# Designing a nanobody against a DUF721 domain-containing protein

Target, a DUF721 domain-containing protein: MKNFKKINELFSNITKQIYKRHDNNFLIILDNWKLIVGNHLSNKSFPKKLNKDNTLIVMVDNEYLLDFQYQTENFKKKINALLESNTICKIKY

Starting nanobody binder, numbered sequentially along its chain: QVQLVESGGGVVQPGRSLRLSCAASGSTGITLRMGWYRQAPGKQRELVASILYGGIIINYADSVKGRFTISRDNSKNTMYLQMNSLKPEDTAVYYCYALVAFEDSGGPYDWYLYWGQGTQVTVSS

Structure prediction before any mutation:
Amino acid sequence: MKNFKKINELFSNITKQIYKRHDNNFLIILDNWKLIVGNHLSNKSFPKKLNKDNTLIVMVDNEYLLDFQYQTENFKKKINALLESNTICKIKY
Amino acid sequence: QVQLVESGGGVVQPGRSLRLSCAASGSTGITLRMGWYRQAPGKQRELVASILYGGIIINYADSVKGRFTISRDNSKNTMYLQMNSLKPEDTAVYYCYALVAFEDSGGPYDWYLYWGQGTQVTVSS
């Protein structure tokens, strides 16, 4: 099953203006968020923005913030393995 | 558990072509990325080409751009590397690899990097 059905439905009627080069990395992260953080934490969070300095901004329900902070290095490793680079330097919540 | 089996290597003259295949078998994880690395004698393993899940993003090493083409048949769980205009510097053992995620019962995914055994490609006159 393709993981971007929801994204396609959301943007089917909108121009593709978010397909800038930097935004490709963000879209890859967004499309694979569940695989990166797991089923449970993906329901309590979403990636909001990838800054130009390669800081990933993540919105997290407050009651799960410590869980996310504890696993930050694991999430960075997964994201960078997915991008096959050392692109993400930090995650902010 | 995933097993990767390469095939298609051999000895060819410069300017000729080879097509490598990498068949994946085993448990039903989600393949996030597949690709090819190569290692020449005395050198470090280097990336040749890779495909991100779904085929959306394809990367090539500069030394092979325009000559090599990576492709994937998801229905067969098989990846291919078409190598055209081969040069002596392409001589190496070629390894396929796969980054695979396995779901634990509603928990986090465990990610594994799998390697094939390698197939020799030799380009010499």

All structures and binding outcomes here are computed predictions, and none has been checked by experiment.

## CDR3 beside target L35 to N39

Q: Trial 1 makes the substitution Y109->D in the binder's CDR3. How does it compare with the starting design?

A: It is predicted to bind more weakly, so the start remains the reference, the best design so far on which each trial builds. Binder Y109 rests against target L35, and its backbone hydrogen-bonds to target K78. With aspartate, the binder cannot be placed reliably. A short, charged side chain is probably a poor partner for a hydrophobic leucine.

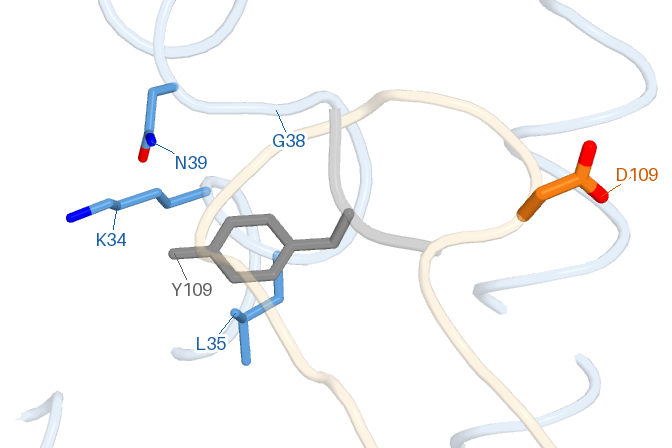
Y109->D is overlaid on the reference pose, with the old side chain gray, the new one orange, and target K34, L35, G38 and N39 blue. Each close-up shows one of several predicted models, with close polar atoms joined by dashes; a bond that most other predictions lack is treated as absent in the text.

Q: What does Y109->A do in trial 2?

A: Predicted binding is weaker, and tyrosine stays. No dependable pose emerges. Alanine adds no charge, which suggests that the problem shared with aspartate is the loss of the large ring against target L35.

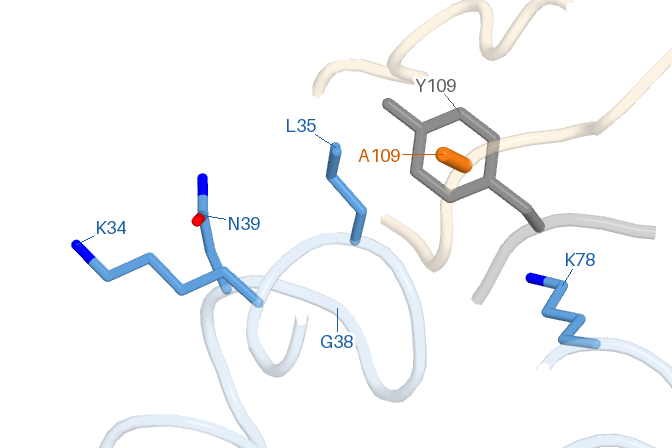
Y109->A is shown with target K34, L35, G38, N39 and K78.

Q: Trial 3 makes G107->L in the same loop. What follows?

A: The variant is a poorer predicted binder and is dropped. Binder G107 only grazes target G38 and N39, and the leucine variant has no well-defined pose. Glycine may allow a backbone shape that is difficult for leucine to adopt.

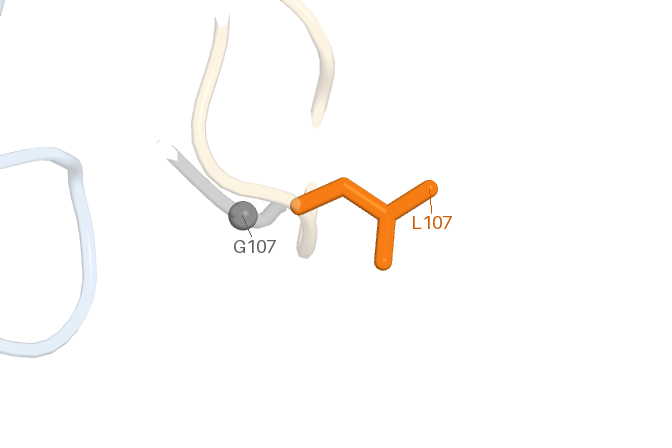
G107->L is overlaid on the reference pose, with no target residue near enough to draw.

Q: How does the neighboring substitution P108->N fare in trial 4?

A: It is predicted to bind more tightly and becomes the reference. Proline brushes target G38, while asparagine lightly meets target V37 and G38. The binder shifts, and its G107 backbone gains a hydrogen bond to target N39. Removing proline's rigid ring may free the loop to make that bond.

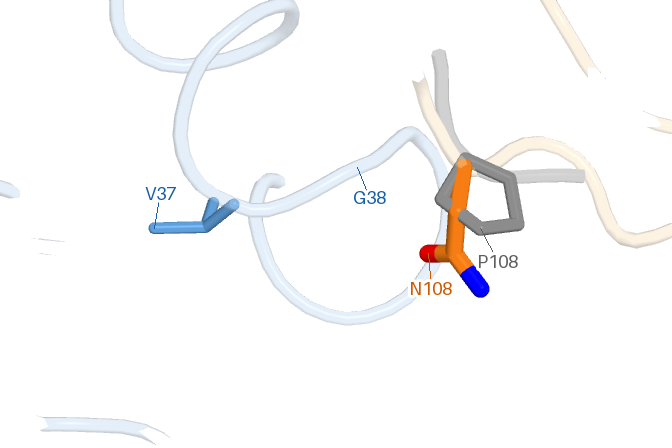
P108->N appears beside target V37 and G38, with the old binder laid onto the new pose.

## CDR2 and the end of CDR3

Q: What is the effect of Y114->R, late in CDR3, in trial 5?

A: Predicted binding is about the same, so the reference stands. Neither side chain holds a lasting contact with the target, which may be why the change is tolerated. The pose moves and binder L47 loses its packing against target E84, at no evident net cost.

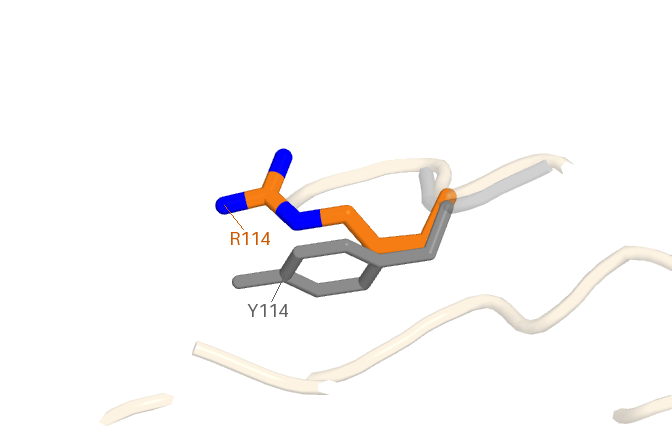
Y114->R is shown with the old binder laid onto the new pose and no target residue close enough to draw.

Q: Trial 6 combines L52->F/N108->L/Y112->R across CDR2 and CDR3. What happens?

A: The variant is predicted to bind far worse and is discarded. In the reference, binder L52 lies against target I28 and L82, binder N108 skims target V37 and G38, and binder Y112 has no consistent partner. The variant yields no trustworthy pose. Phenylalanine might crowd the hydrophobic patch, but this trial cannot single out one substitution.

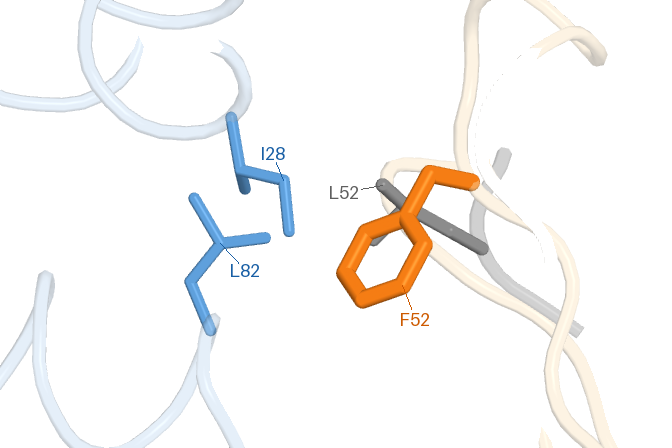
L52->F is shown with target I28 and L82.

Q: How does W111->L in CDR3 compare in trial 7?

A: It is expected to be a much weaker binder, and tryptophan is retained. Binder W111 nestles among target L35, I36, K78 and L82 and hydrogen-bonds to the backbone of target L35. With leucine, the binding pose is uncertain. Hydrophobicity alone seems insufficient, since leucine has neither tryptophan's broad ring nor its NH donor.

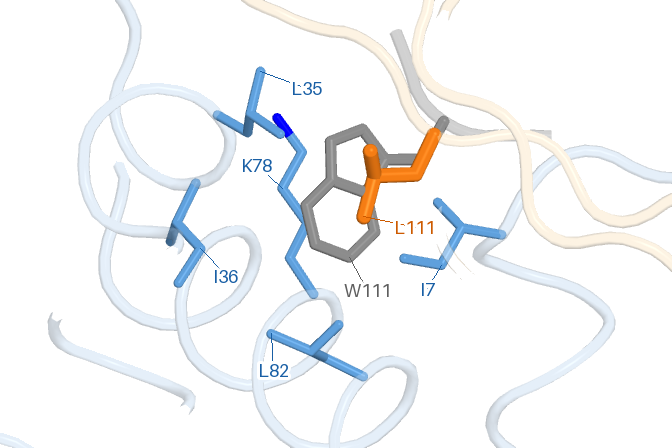
W111->L is overlaid on the reference pose among target I7, L35, I36, K78 and L82.

## CDR1 and CDR2 along target N24 to L35

Q: Trial 8 changes CDR2 with Y53->R/I56->R/I57->V. What is the result?

A: Predicted binding is stronger, and all three substitutions enter the reference. Binder Y53 and I56 have no persistent target contacts. In the shifted pose, R53 hydrogen-bonds to target N32, and R56 lightly touches target N24, L27, I28 and D31. Binder position 57 trades packing on target I28 for a glancing contact with target R21. Long, polar arginines plausibly suit this partly polar helical surface, although their individual contributions are not isolated.

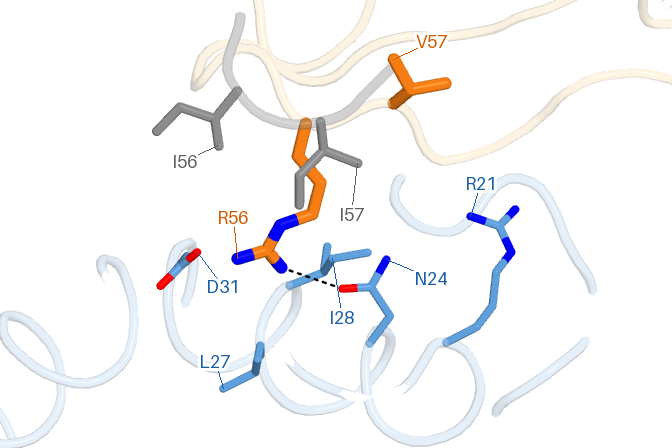
I56->R/I57->V is shown with target R21, N24, L27, I28 and D31.

Q: What comes of I30->L/R53->F, in CDR1 and CDR2, in trial 9?

A: The pair is predicted to bind worse and is not kept. Leucine at binder position 30 meets target L35, as isoleucine does. Phenylalanine at 53 cannot replace arginine's hydrogen bond to target N32 and finds no stable contact. That loss is the likelier cause, though the leucine may also contribute.

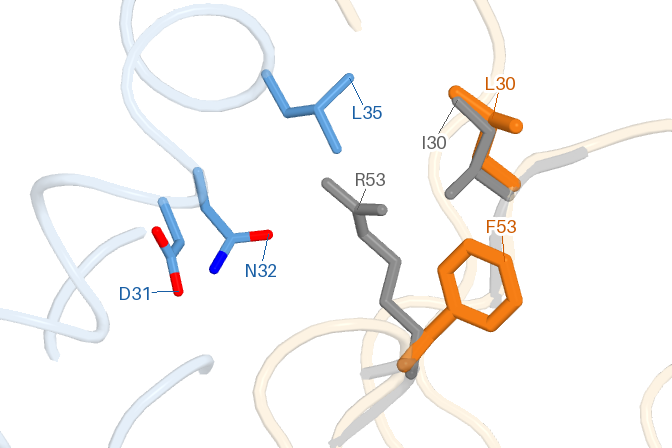
I30->L/R53->F is shown with target D31, N32 and L35.

Q: Trial 10 makes I30->V alone. How does it do?

A: Predicted binding is essentially unchanged, and the reference keeps isoleucine. Valine is smaller but still reaches target L35, so either branched hydrophobic side chain appears adequate.

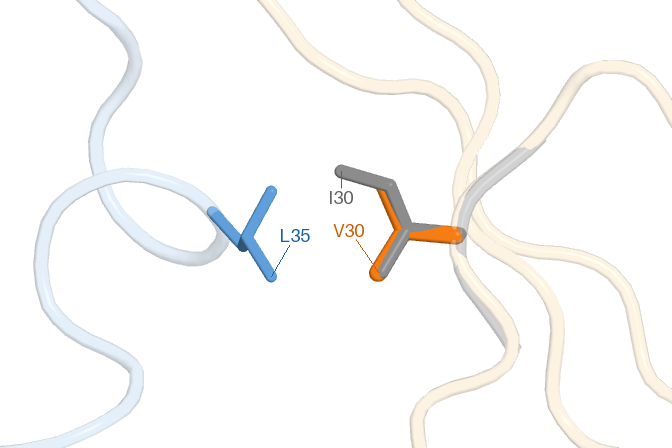
I30->V appears beside target L35, with the old binder laid onto the new pose.

Q: What does V57->Q in CDR2 do in trial 11?

A: It is predicted to bind about as well, so valine stays. Glutamine packs against target I28, replacing valine's faint contact with target R21. Meanwhile, binder R33 loses a hydrogen bond to the backbone of target A81. The gain and loss may offset each other.

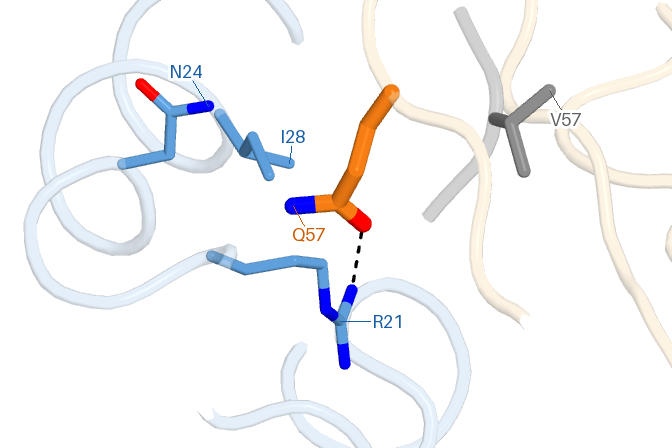
V57->Q appears with target R21, N24 and I28, with the old binder laid onto the new pose.

## Around target L35 and E84

Q: Trial 12 returns to CDR3 with Y109->I. What is the outcome?

A: Predicted binding is far weaker, and the reference holds. Here binder Y109 hydrogen-bonds to target N39 as well as contacting target L35 and K78. Isoleucine lies against target L35 and G38 and keeps the backbone bond to target K78. However, the bond to target N39 disappears, as does the backbone-to-backbone bond between that residue and binder G107. Tyrosine seems to combine packing with a polar contact that helps seat the loop.

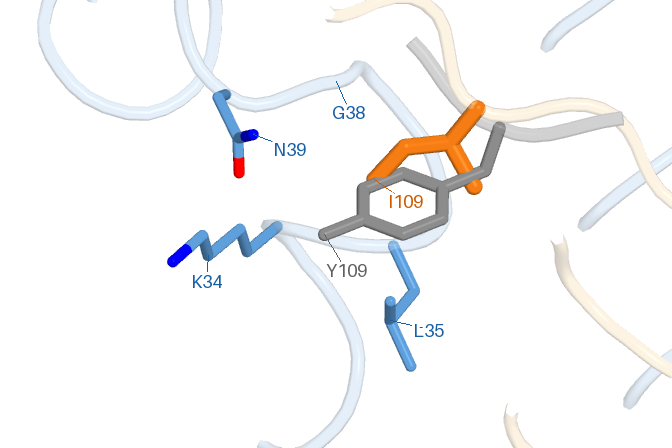
Y109->I is shown with target K34, L35, G38 and N39.

Q: How does I58->L/D104->N, in CDR2 and CDR3, fare in trial 13?

A: It is a better predicted binder, and both substitutions are carried forward. Binder I58 makes a backbone hydrogen bond to target R21, whereas L58 settles against target L83 and E84. Binder position 104 has no regular contact before or after. Elsewhere, binder Y109 gains packing with target K34, and binder Y112 with target F4. Leucine's different branching may fit better, but removing the charge at 104 could also matter.

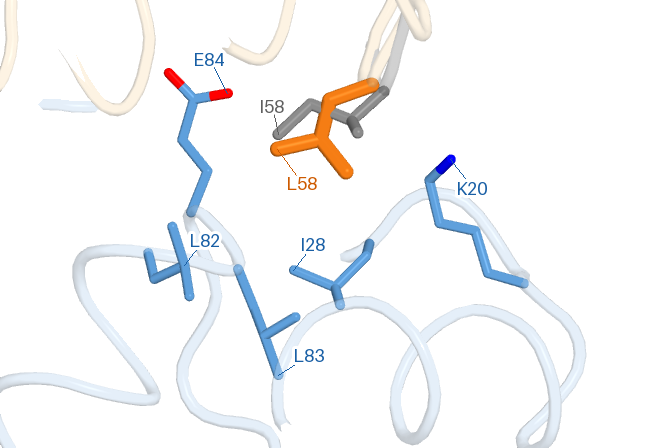
I58->L appears with target K20, I28, L82, L83 and E84, with the old binder laid onto the new pose.

Q: What happens with Y109->G in trial 14?

A: The variant is predicted to bind much more weakly and is set aside. Glycine preserves the backbone bond to target K78 but loses the packing on target K34 and L35 and the bond to target N39. Binder L32, R53 and E103 also lose contacts with target L35, N32 and N39, respectively. A new hydrogen bond from binder N108 to target Q71 does not compensate. The tyrosine side chain apparently supports contacts well beyond its own.

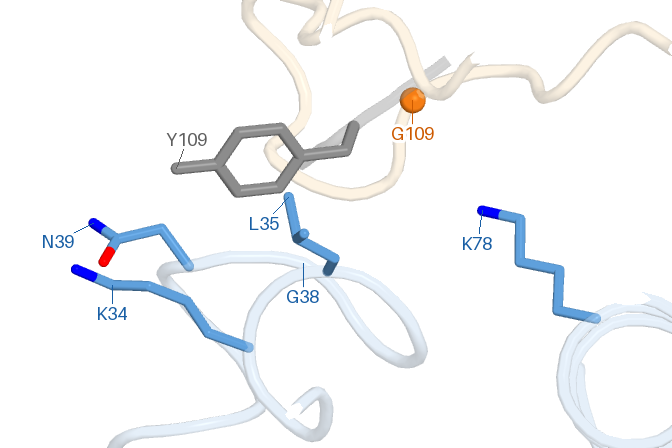
Y109->G is shown with target K34, L35, G38, N39 and K78.

Q: Trial 15 makes L32->A in the binder's CDR1. How does it compare?

A: It is expected to be a weaker binder, so leucine remains. Binder L32 sits against target L35, while alanine only just reaches target L35 and L82. Binder R56 gains packing with target I28, but reduced hydrophobic cover over target L35 probably outweighs it.

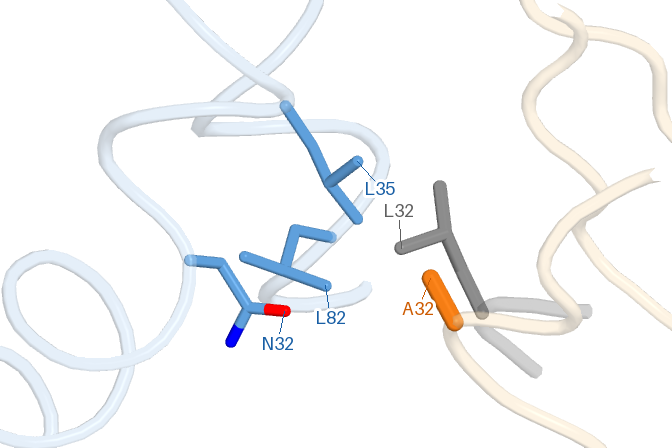
Binder L32->A is shown with target N32, L35 and L82.

Q: What does L113->D, late in CDR3, bring in trial 16?

A: It is predicted to bind better and becomes the reference. Leucine makes only marginal contact with target F4 and I7, and aspartate has no steady partner. As the pose shifts, binder framework residue Y37 gains a hydrogen bond to target E84 and binder Y97 loses its own. Binder Y112 also stops packing against target F4. The benefit may come from repositioning, but the contacts do not clearly explain it.

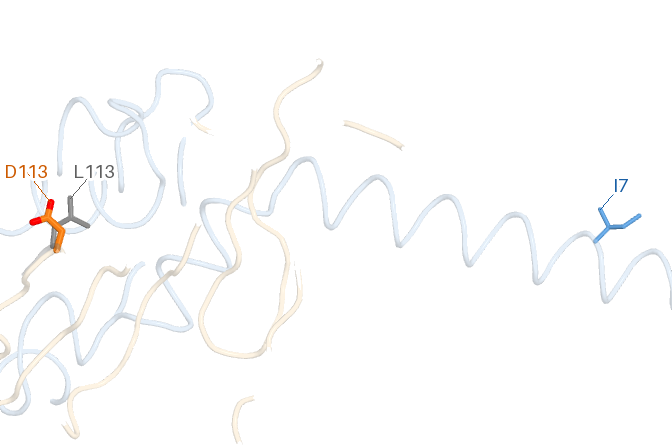
L113->D is shown with target I7.

## Around target I28 and K78 to E84

Q: Trial 17 alters all three binder CDRs with L32->M/R56->M/W111->E. What results?

A: This is a far poorer predicted binder, and none of the substitutions is kept. Binder M32 retains leucine's contact with target L35 and adds target L82. Binder M56 packs against target N24 and I28, which arginine only brushes. Binder E111 keeps just the contact with target K78, losing tryptophan's hydrogen bond and its packing on target L35, I36 and L82. Binder Y109 also slips off target K34. A charge in this largely hydrophobic site is the likeliest cause, in keeping with the sensitivity of position 111 in trial 7, though it is not tested alone.

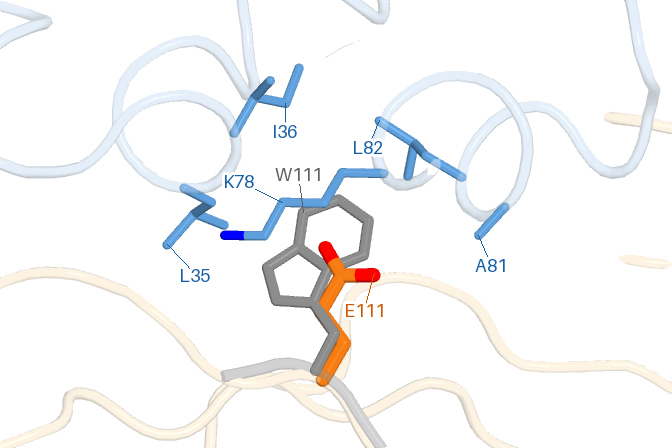
W111->E is shown with target L35, I36, K78, A81 and L82.

Q: How does L52->F behave by itself in trial 18?

A: Predicted binding is much weaker, and the reference is unchanged. Binder L52 now rests on target I28. Phenylalanine reaches both target I28 and L82, but binder L99 loses its packing against target A81. The larger ring may wedge the neighboring surfaces apart, which could also have contributed in trial 6.

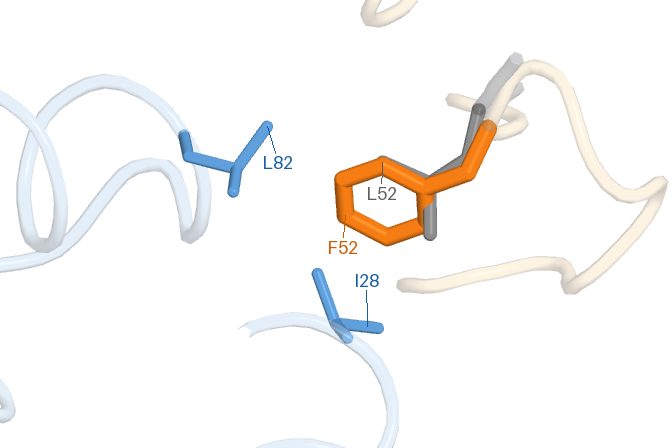
L52->F is drawn beside target I28 and L82.

Q: Trial 19 makes S50->K/R56->M/L58->T in CDR2. What is the effect?

A: The variant is predicted to bind far more weakly and is not adopted. Lysine replaces serine's hydrogen bond to target E84 with a salt bridge and also bonds to the backbone of target L83. Binder M56 loses arginine's light helix contacts, and binder T58 loses leucine's packing on target L83 and E84. The pose shifts, and binder L47 and N59 lose their contacts with target E84. The salt bridge seemingly cannot repay these losses, although no single substitution can be blamed.

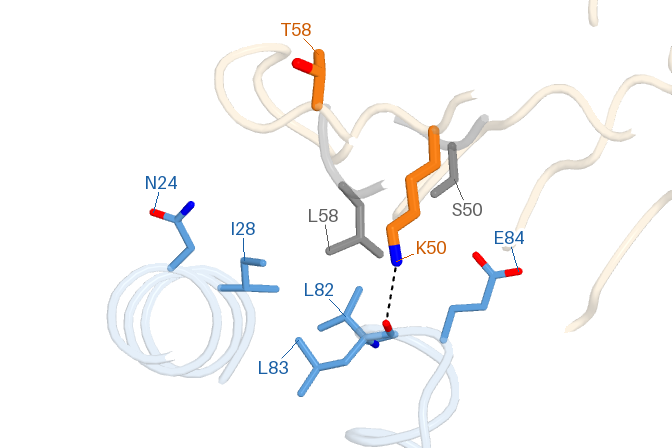
S50->K/L58->T is shown with target N24, I28, L82, L83 and E84.

## The whole interface

The best design comes from trial 16 and is predicted to bind far more tightly than the start, with a confidently modeled interface. It carries Y53->R/I56->R/I57->V/I58->L/D104->N/P108->N/L113->D.

Final nanobody: QVQLVESGGGVVQPGRSLRLSCAASGSTGITLRMGWYRQAPGKQRELVASILRGGRVLNYADSVKGRFTISRDNSKNTMYLQMNSLKPEDTAVYYCYALVAFENSGGNYDWYDYWGQGTQVTVSS

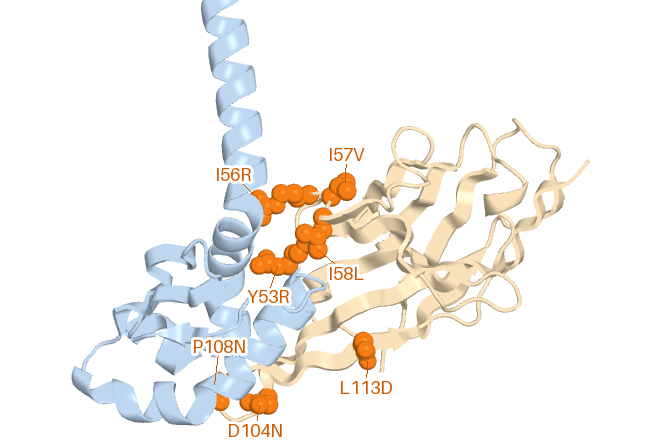
The final complex shows the target in pale blue and the binder in pale orange, with side chains that differ from the start as orange spheres.

The predictions favor a binder that surrounds target L35 with hydrophobic side chains, led by aromatics that also form hydrogen bonds. Binder W111 spans target L35, I36, K78 and L82, while binder Y109 engages target K34, L35, N39 and K78. Every variant replacing either has weaker predicted binding. Nearby, leucine is preferred to alanine at binder position 32, and isoleucine or valine serves at 30.

They also favor polar partners around that patch. Target E84 takes a salt bridge from binder R33 and hydrogen bonds from binder Y37, S50 and N59, with binder L47 and L58 packed alongside. Target N39 bonds to binder E103, Y109 and the G107 backbone, in a loop that does better with asparagine than proline at 108. Target D31 and N32 pair with the long hydrogen-bond donor R53 of the binder. Several of these roles rest on modeled contacts without an isolating substitution.

The predictions argue against removing the rings at binder positions 109 and 111, putting leucine in place of binder G107, or enlarging binder L52 to phenylalanine beside target I28. They also disfavor gaining a salt bridge to target E84 at the expense of the contacts already around it.